Engineer: The target is a BIG2 domain-containing protein from Pyramidobacter, possibly just one domain of it: MVNLEITREGYEGIPAMAETLTEDDLRQVARGHDVQLIPHLVAAVKKAQEGIVVTGVTVTDENGNTVSGTLTLKVGDEVTLTGKHEPAESTAATGWTNSGPTYAAMMVNPDDTRVITVKALAAGSTNLACTSGAGSATIAVTVQ

The starting binder is a nanobody, numbered sequentially along its chain: EVQLVESGGGLVQAGGSLRLSCVASGITIRVNSMAWYRQPPGNERDWVATIWDTSTYYADSVKGRFTVSRDNAKNTLYLQMNSLEPEDTATYYCWDQNHNIWGQGTLVTVSS

Structure prediction before any mutation:
């Protein structure tokens, strides 16, 4: 447990720290201080996180390995892919699209829209595109 | 042109039932993952249910009361809603997850 002394001058510095602290971290740090400051600390962290611009997207498989360019599957294969925006601290929404679901179709994880399950259905090719803000990544899936 | 068109919304008393339909045109929804989402007034869209192939998935808040299904011959997605509660009041949207296409929504109002 860490006690930090928060003053009016220190309050203005908190947005610069927001990339490394969670709401729960700030609540624990502010324990014992004026409770009227806690909502302001939380709002400052959330505002700083909203301003983070996405510069790119990477795709990983269920083992954490980067998937880029192409992915070769056999009919019947299932794989899980996760799209991650850069920097990770951004709150930008992440979504997927699929140009050819006849060949390989995806289901979006309802608990985490960055995560899809892909099932290879028929020989052919499709493009899966992951976008977040201005960042994007495209995976060409070939089904044999 | 690809479109998803929802229908079947309306006013219903608590405890009542409604069936929503989502008719797809310009695409075939066979085997695609399709989902229902809802947006309560003044709130964000919330996931309701997903159907993929023969599997169905439900949010905890609707499990046991709602059933998602698909008629491939009619290219239509359905949401059967039973035991409706005032908290189910929302605009309901269907979503083709592969094409990333949303319908226009159909309003469901559940009165107490």
């Amino acid at each position: 447990m860490v006690n930090l002394e928060i003053t009016r001058e220190g309050y203005e510095g908190i947005p610069a720290m927001a990339e490394t602290l969670t709401e729960d971290d700030l609540r624990q740090v502010a324990r014992g201080h004026d409770v009227q400051l806690i909502p302001h600390l939380v709002a400052a962290v959330k505002k700083a996180q909203e301003g983070i611009v996405v510069t790119g997207v990477t795709v990983t498989d269920e083992n954490g390995n980067t998937v880029s360019g192409t992915l070769t599957l056999k009919v019947g294969d299932e794989v899980t892919l996760t799209g991650k925006h850069e920097p990770a601290e951004s709150t930008a929404a992440t979504g997927w699209t699929n140009s050819g679901p006849t060949y390989a179709a995806m289901m979006v994880n309802p608990d985490d829209t960055r995560v899809i399950t892909v099932k290879a259905l028929a020989a052919g090719s499709t493009n899966l595109a992951c976008t977040s803000g201005a960042g994007s990544a495209t995976i060409a899936v070939t089904v044999q | 042109e690809v479109q998803l068109v929802e229908s079947g919304g309306g006013l219903v008393q608590a405890g009542g039932s409604l069936r929503l339909s989502c008719v797809a045109s310009g695409i075939t929804i066979r085997v695609n993952s399709m989902a229902w989402y809802r947006q309560p007034p003044g709130n964000e869209r919330d996931w309701v249910a997903t159907i993929w192939d023969t599997s169905t998935y439900y949010a905890d808040s609707v499990k046991g009361r709602f059933t998602v299904s698909r008629d491939n011959a009619k290219n239509t997605l359905y949401l059967q809603m039973n035991s409706l509660e005032p908290e189910d009041t929302a605009t309901y949207y269907c979503w083709d997850q592969n094409h990333n296409i949303w319908g226009q929504g159909t309003l469901v109002t559940v009165s107490s």

Where does it sit?

Analyst: On target strands carrying Gly95 to Asn98, Ala105 to Val108, Thr117 and Lys119, along with loop residues including Pro101, Pro110 and Leu121. All structures and outcomes here are computed, not measured.

Engineer: Take Ser33→Thr in the binder's CDR1, where the serine rests against the target's Met107.

Analyst: That is predicted to be deleterious. Threonine keeps the Met107 contact and hydrogen-bonds to the target's Met106 backbone, but the binder's Asn98 loses touch with the Met106 side of its packing. The added methyl may nudge the fit.

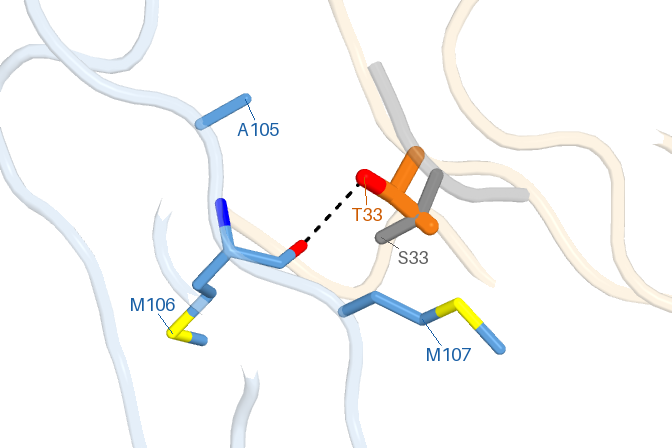
Ser33→Thr beside target Ala105, Met106 and Met107, with the old side chain gray, the new one orange and the target blue. Only one of the repeated predictions is pictured each time, with dashes for its possible hydrogen bonds; the discussion ignores those that don't recur across predictions.

Engineer: What about Asn98→Ser in CDR3? The target has an Asn98 too, which ours hydrogen-bonds through both backbone and side chain. Ours also bonds to the target's Met106 backbone and lies against Pro101, Ala105 and Met106.

Analyst: The prediction is strongly deleterious, and no reliable bound arrangement emerges. Serine is probably too short to maintain that polar network.

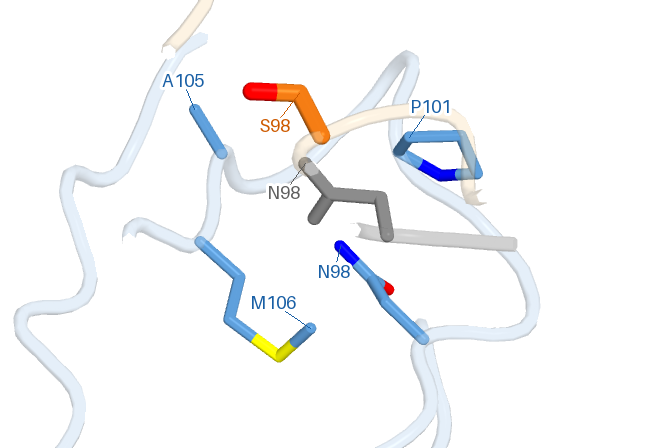
Asn98→Ser with target Asn98, Pro101, Ala105 and Met106.

Engineer: The binder's Trp95, in CDR3, leans on the target's Val108. How does Trp95→Ile fare?

Analyst: It is predicted to be strongly deleterious, leaving the complex uncertain. Isoleucine is hydrophobic too, but may lack the breadth to cover the valine and support the loop.

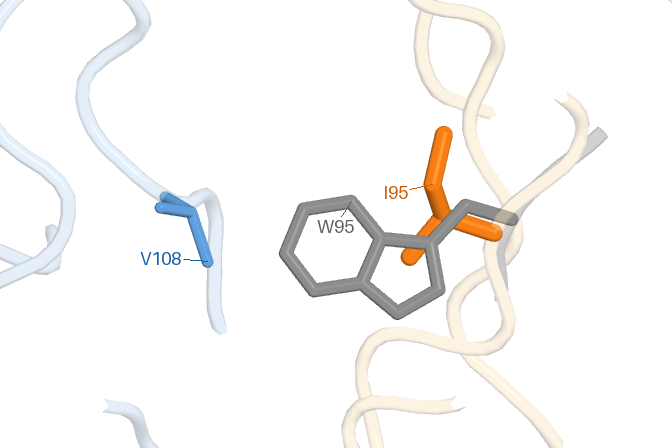
Trp95→Ile next to target Val108.

Engineer: And His99→Asn, where the CDR3 histidine lies against the target's Pro101?

Analyst: This replacement is also predicted to be strongly deleterious, with no dependable placement of the binder. Flat rings often sit well against proline, and a small amide may be a poor substitute.

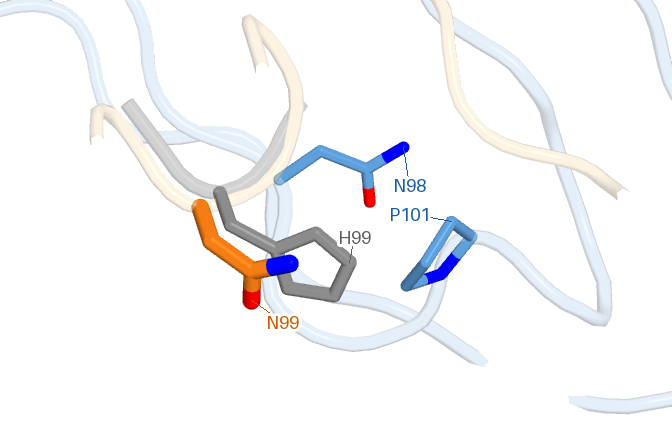
His99→Asn near target Asn98 and Pro101.

Engineer: Back at the binder's Ser33, which touches the target's Met107, what does Ser33→Gln do?

Analyst: It comes out as strongly deleterious in the prediction, and the docking becomes unclear. A long side chain probably has trouble fitting so near the target strand.

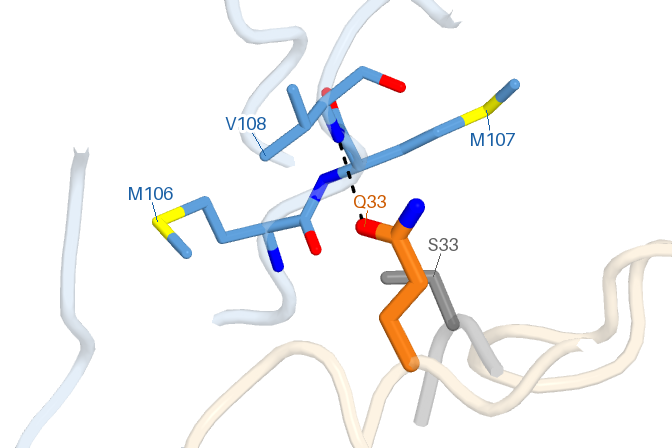
Ser33→Gln alongside target Met106, Met107 and Val108.

Engineer: Consider Asn98→Asp, at the binder residue that meets the target's Asn98, Pro101, Ala105 and Met106.

Analyst: It is predicted to be beneficial, and this design becomes the current lead. Aspartate retains the hydrogen bonds to the target's Asn98 and the packing against it and Pro101, but lets go of Ala105 and Met106. The binder's Val31 now reaches Pro101 and its Trp52 reaches Ala105, while its Ser33 leaves Met107. Aspartate has nearly the shape of asparagine, so it may preserve the central bonds while the neighbouring loops settle differently.

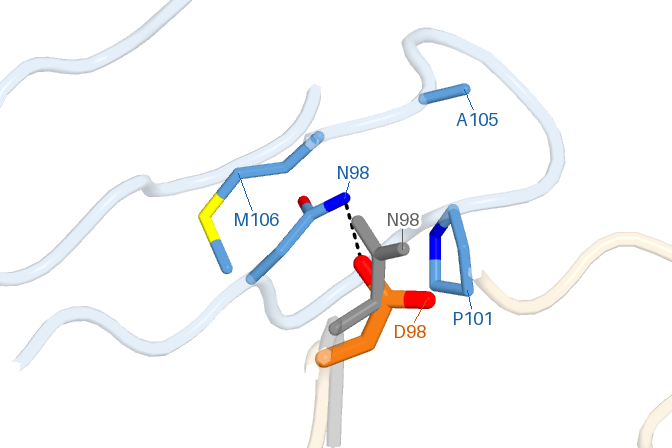
Asn98→Asp among target Asn98, Pro101, Ala105 and Met106.

Engineer: In the current lead, the binder's Ser33 hydrogen-bonds to the target's Met106 backbone. What happens with Ser33→Asn?

Analyst: A strongly deleterious effect is predicted, with no trustworthy complex. An amide can form hydrogen bonds, but it is bulkier than a hydroxyl and probably has the wrong reach here.

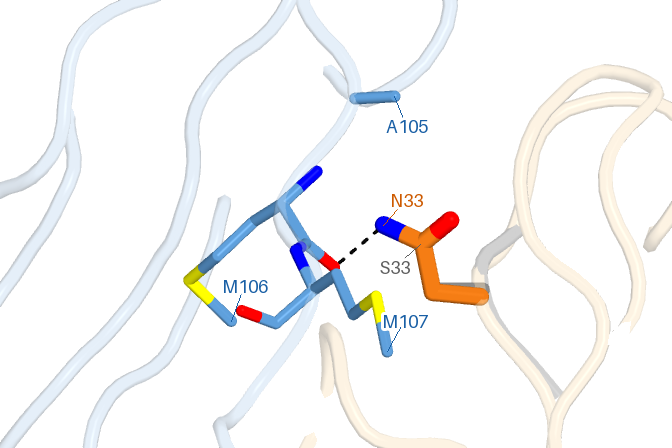
Ser33→Asn with target Ala105, Met106 and Met107.

Engineer: Next door in CDR1, Asn32 only grazes the target's Pro101. What of Asn32→Asp?

Analyst: That is predicted to be beneficial, so the current lead now carries Asp32 and Asp98. The aspartate still only brushes Pro101, so the contacts do not explain the gain. An effect on the loop's shape or charge is possible.

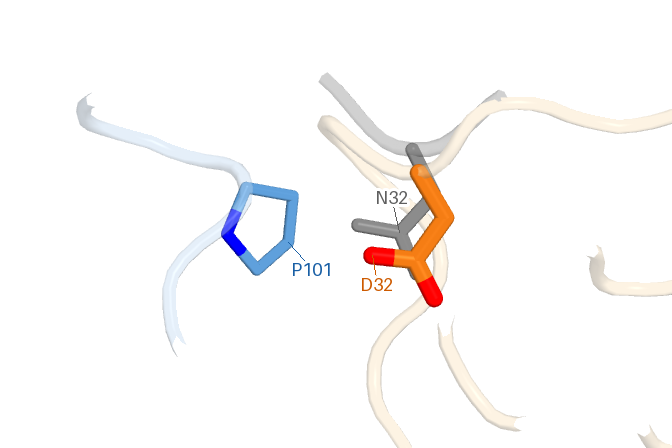
Asn32→Asp near target Pro101.

Engineer: The binder's Asn100, in CDR3, makes only glancing contact with the target's Trp96 and Thr97. How about Asn100→Asp?

Analyst: Here the prediction is strongly deleterious, and the binder finds no convincing position. Such faint contacts do not account for that. Evidently the same exchange of amide for acid can have opposite predicted effects at different positions.

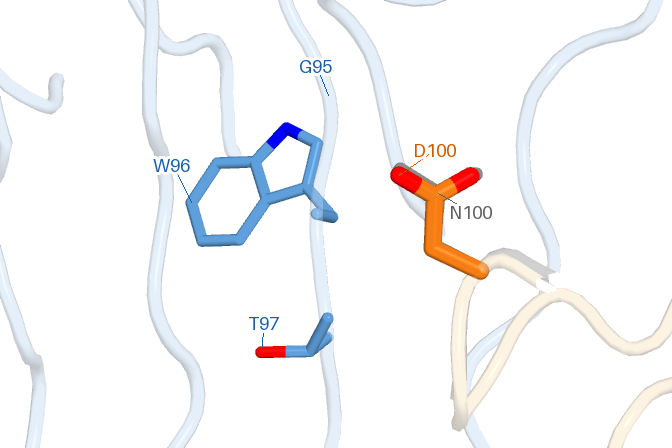
Asn100→Asp, overlaid on the current lead's pose, with target Gly95, Trp96 and Thr97.

Engineer: Gln97 in CDR3 sits against the target's Val108 and hydrogen-bonds to its backbone. What does Gln97→Trp give?

Analyst: It is predicted to be strongly deleterious, with the binding mode unresolved. The rigid indole probably cannot reproduce the amide's bond, and may crowd the strand.

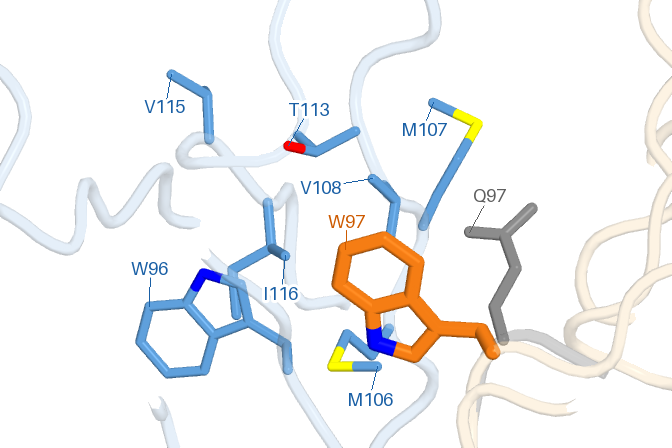
Gln97→Trp, overlaid on the current lead's pose, amid target residues including Trp96, Met106, Met107 and Val108.

Engineer: Turning to CDR2, Asp53 forms a salt bridge with the target's Lys119 and touches Leu121. And Asp53→Gly?

Analyst: Strongly deleterious is the prediction. Glycine makes no lasting contact with the target, and the binder's Trp52 loses a hydrogen bond it has in the current lead to the target's Ala105 backbone. Removing the lysine's charge partner is the likely cost, and glycine may also loosen the loop.

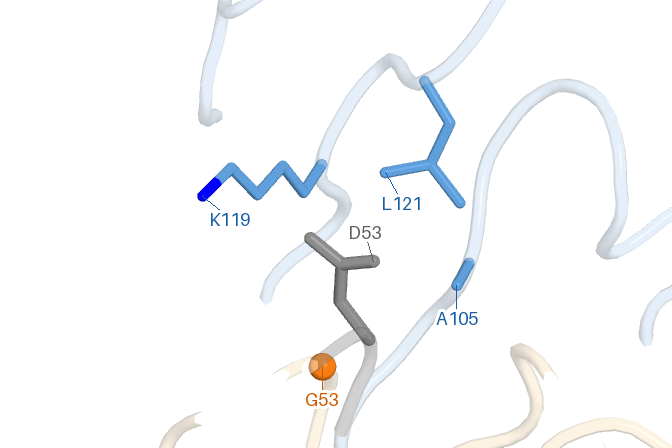
Asp53→Gly with target Ala105, Lys119 and Leu121.

Engineer: How does Ser33→Phe compare, in place of the binder's hydroxyl bonded to the target's Met106 backbone?

Analyst: It is predicted to be strongly deleterious. The ring lies against the target's Ala105, Lys119 and Leu121, and the interface rearranges. The binder's Arg30 bonds to the Pro101 backbone, its Trp52 trades the Ala105 backbone bond for one to Glu78, and its Asp98 touches Ala105. Meanwhile its Val31 leaves Pro101 and its Asp53 leaves Leu121. The ring seems to fit only by shifting the binder, and the new contacts apparently do not compensate.

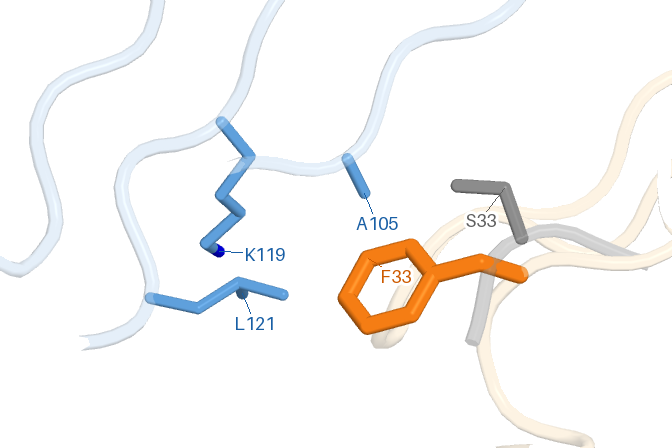
Ser33→Phe, with the earlier binder overlaid on the new pose, beside target Ala105, Lys119 and Leu121.

Engineer: The binder's Asp98 hydrogen-bonds to the target's Asn98 and nestles against Pro101. What is the verdict on Asp98→Tyr?

Analyst: The replacement is predicted to be strongly deleterious and yields no credible complex. Tyrosine is probably too large, with its polar tip too far out to take over the side-chain bond.

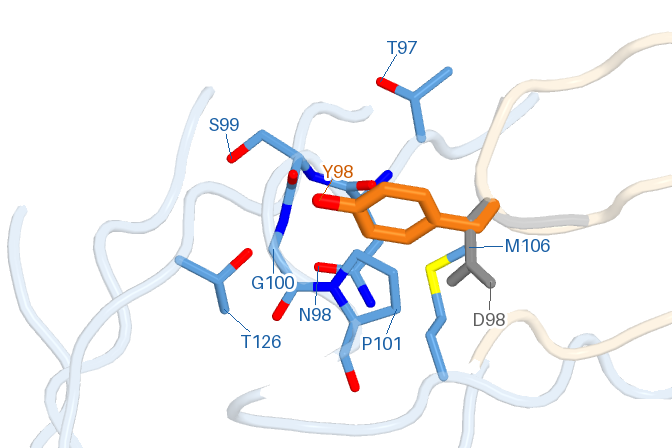
Asp98→Tyr, overlaid on the current lead's pose, near target residues including Asn98, Pro101 and Met106.

Engineer: And Ser33→Gly, removing the binder side chain that meets the target's Met106 backbone?

Analyst: That too is predicted to be strongly deleterious. The hydrogen bond disappears, and glycine hardly reaches Met106. Taken with the larger residues, this suggests the position needs both a hydroxyl and very little bulk. Threonine, the nearest match, has the milder predicted penalty, though against the starting design.

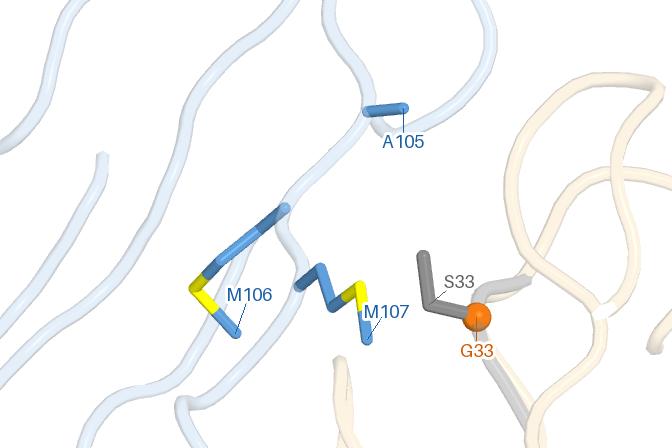
Ser33→Gly beside target Ala105, Met106 and Met107.

Engineer: Thr50 in CDR2 rests on the target's Met107. What about Thr50→Leu?

Analyst: The predicted effect is strongly deleterious. Leucine still touches Met107, but the binder's Trp52 loses its packing on the target's Met106 and its bond to the Ala105 backbone, and its Asp53 parts from Leu121. The longer side chain may prop CDR2 away from the surface.

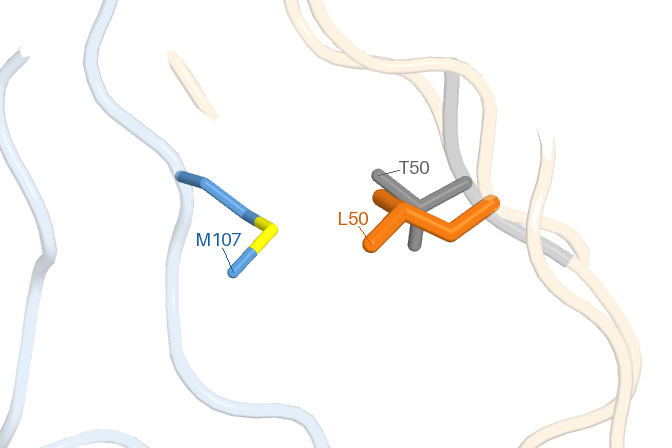
Thr50→Leu against target Met107.

Engineer: What does Asp98→Ser do to the binder residue paired with the target's Asn98 and touching Pro101?

Analyst: It is predicted to be strongly deleterious, and again no reliable arrangement appears, as with serine in the starting design. With serine apparently too short and tyrosine too big, the position seems to call for the shape that asparagine and aspartate share.

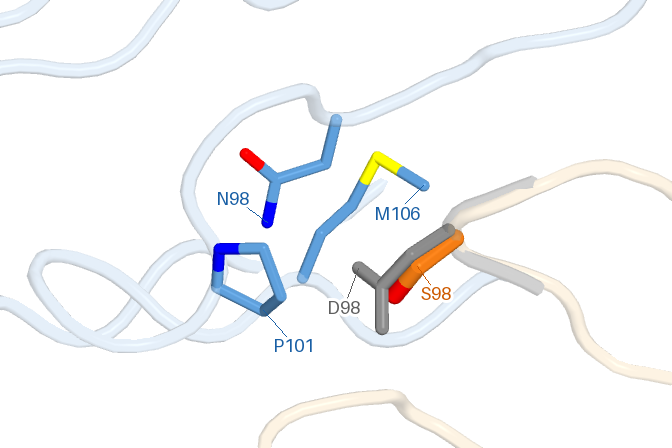
Asp98→Ser, overlaid on the current lead's pose, with target Asn98, Pro101 and Met106.

Engineer: Tyr57 in CDR2 also lies against the target's Met107. How does Tyr57→Leu turn out?

Analyst: This one is predicted to be beneficial, and it joins Asp32 and Asp98 in the current lead. Leucine keeps the Met107 contact and may fit the flexible methionine more comfortably than a ring, though the contacts alone do not show why. The binder's Trp52 loses its bond to the target's Ala105 backbone here as well, so that bond seems dispensable.

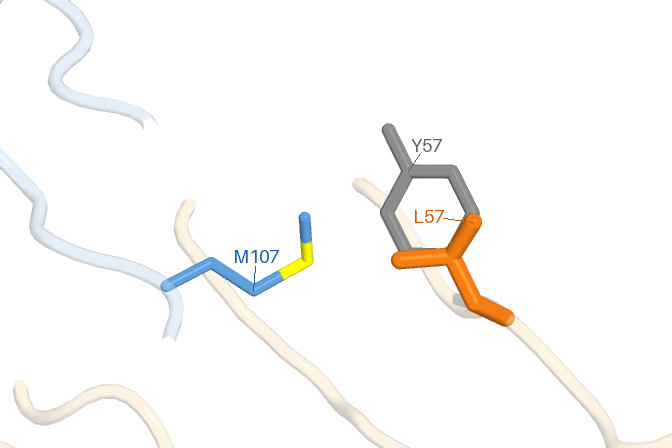
Tyr57→Leu against target Met107.

Engineer: Which design is best overall?

Analyst: The one combining Asn32→Asp, Tyr57→Leu and Asn98→Asp. It is predicted to be strongly beneficial relative to the start, and its interface is modelled with confidence. Its sequence is: EVQLVESGGGLVQAGGSLRLSCVASGITIRVDSMAWYRQPPGNERDWVATIWDTSTLYADSVKGRFTVSRDNAKNTLYLQMNSLEPEDTATYYCWDQDHNIWGQGTLVTVSS

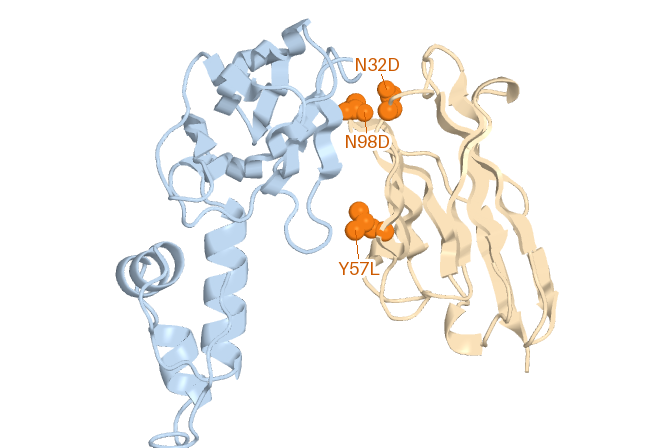
The whole final complex, with the target pale blue, the binder pale orange and the side chains that differ from the start as orange spheres.

Engineer: So what does this target want from a binder?

Analyst: The predictions favor hydrophobic cover over the target's Met107 and Val108, with closely fitted polar groups alongside. On the binder, Thr50, Trp52 and Leu57 surround Met107, and Trp95 covers Val108. Trp52 also spans the target's Ala105, Met106, Thr117 and Lys119, while Trp47 meets Pro110 and Val31 meets Pro101, though no replacement tests those three binder residues.

For polar contacts, the predictions favor aspartate at binder position 98 against the target's Asn98, glutamine at 97 for the Val108 backbone, serine at 33 for the Met106 backbone, and aspartate at 53 opposite Lys119. They also prefer Asp32, His99 and Asn100 in the binder, for reasons that are less clear.

They argue against enlarging or removing the side chain at binder position 33, departing from the asparagine or aspartate shape at 98, adding bulk at 50 or 97, shrinking Trp95, and giving up the salt bridge at 53.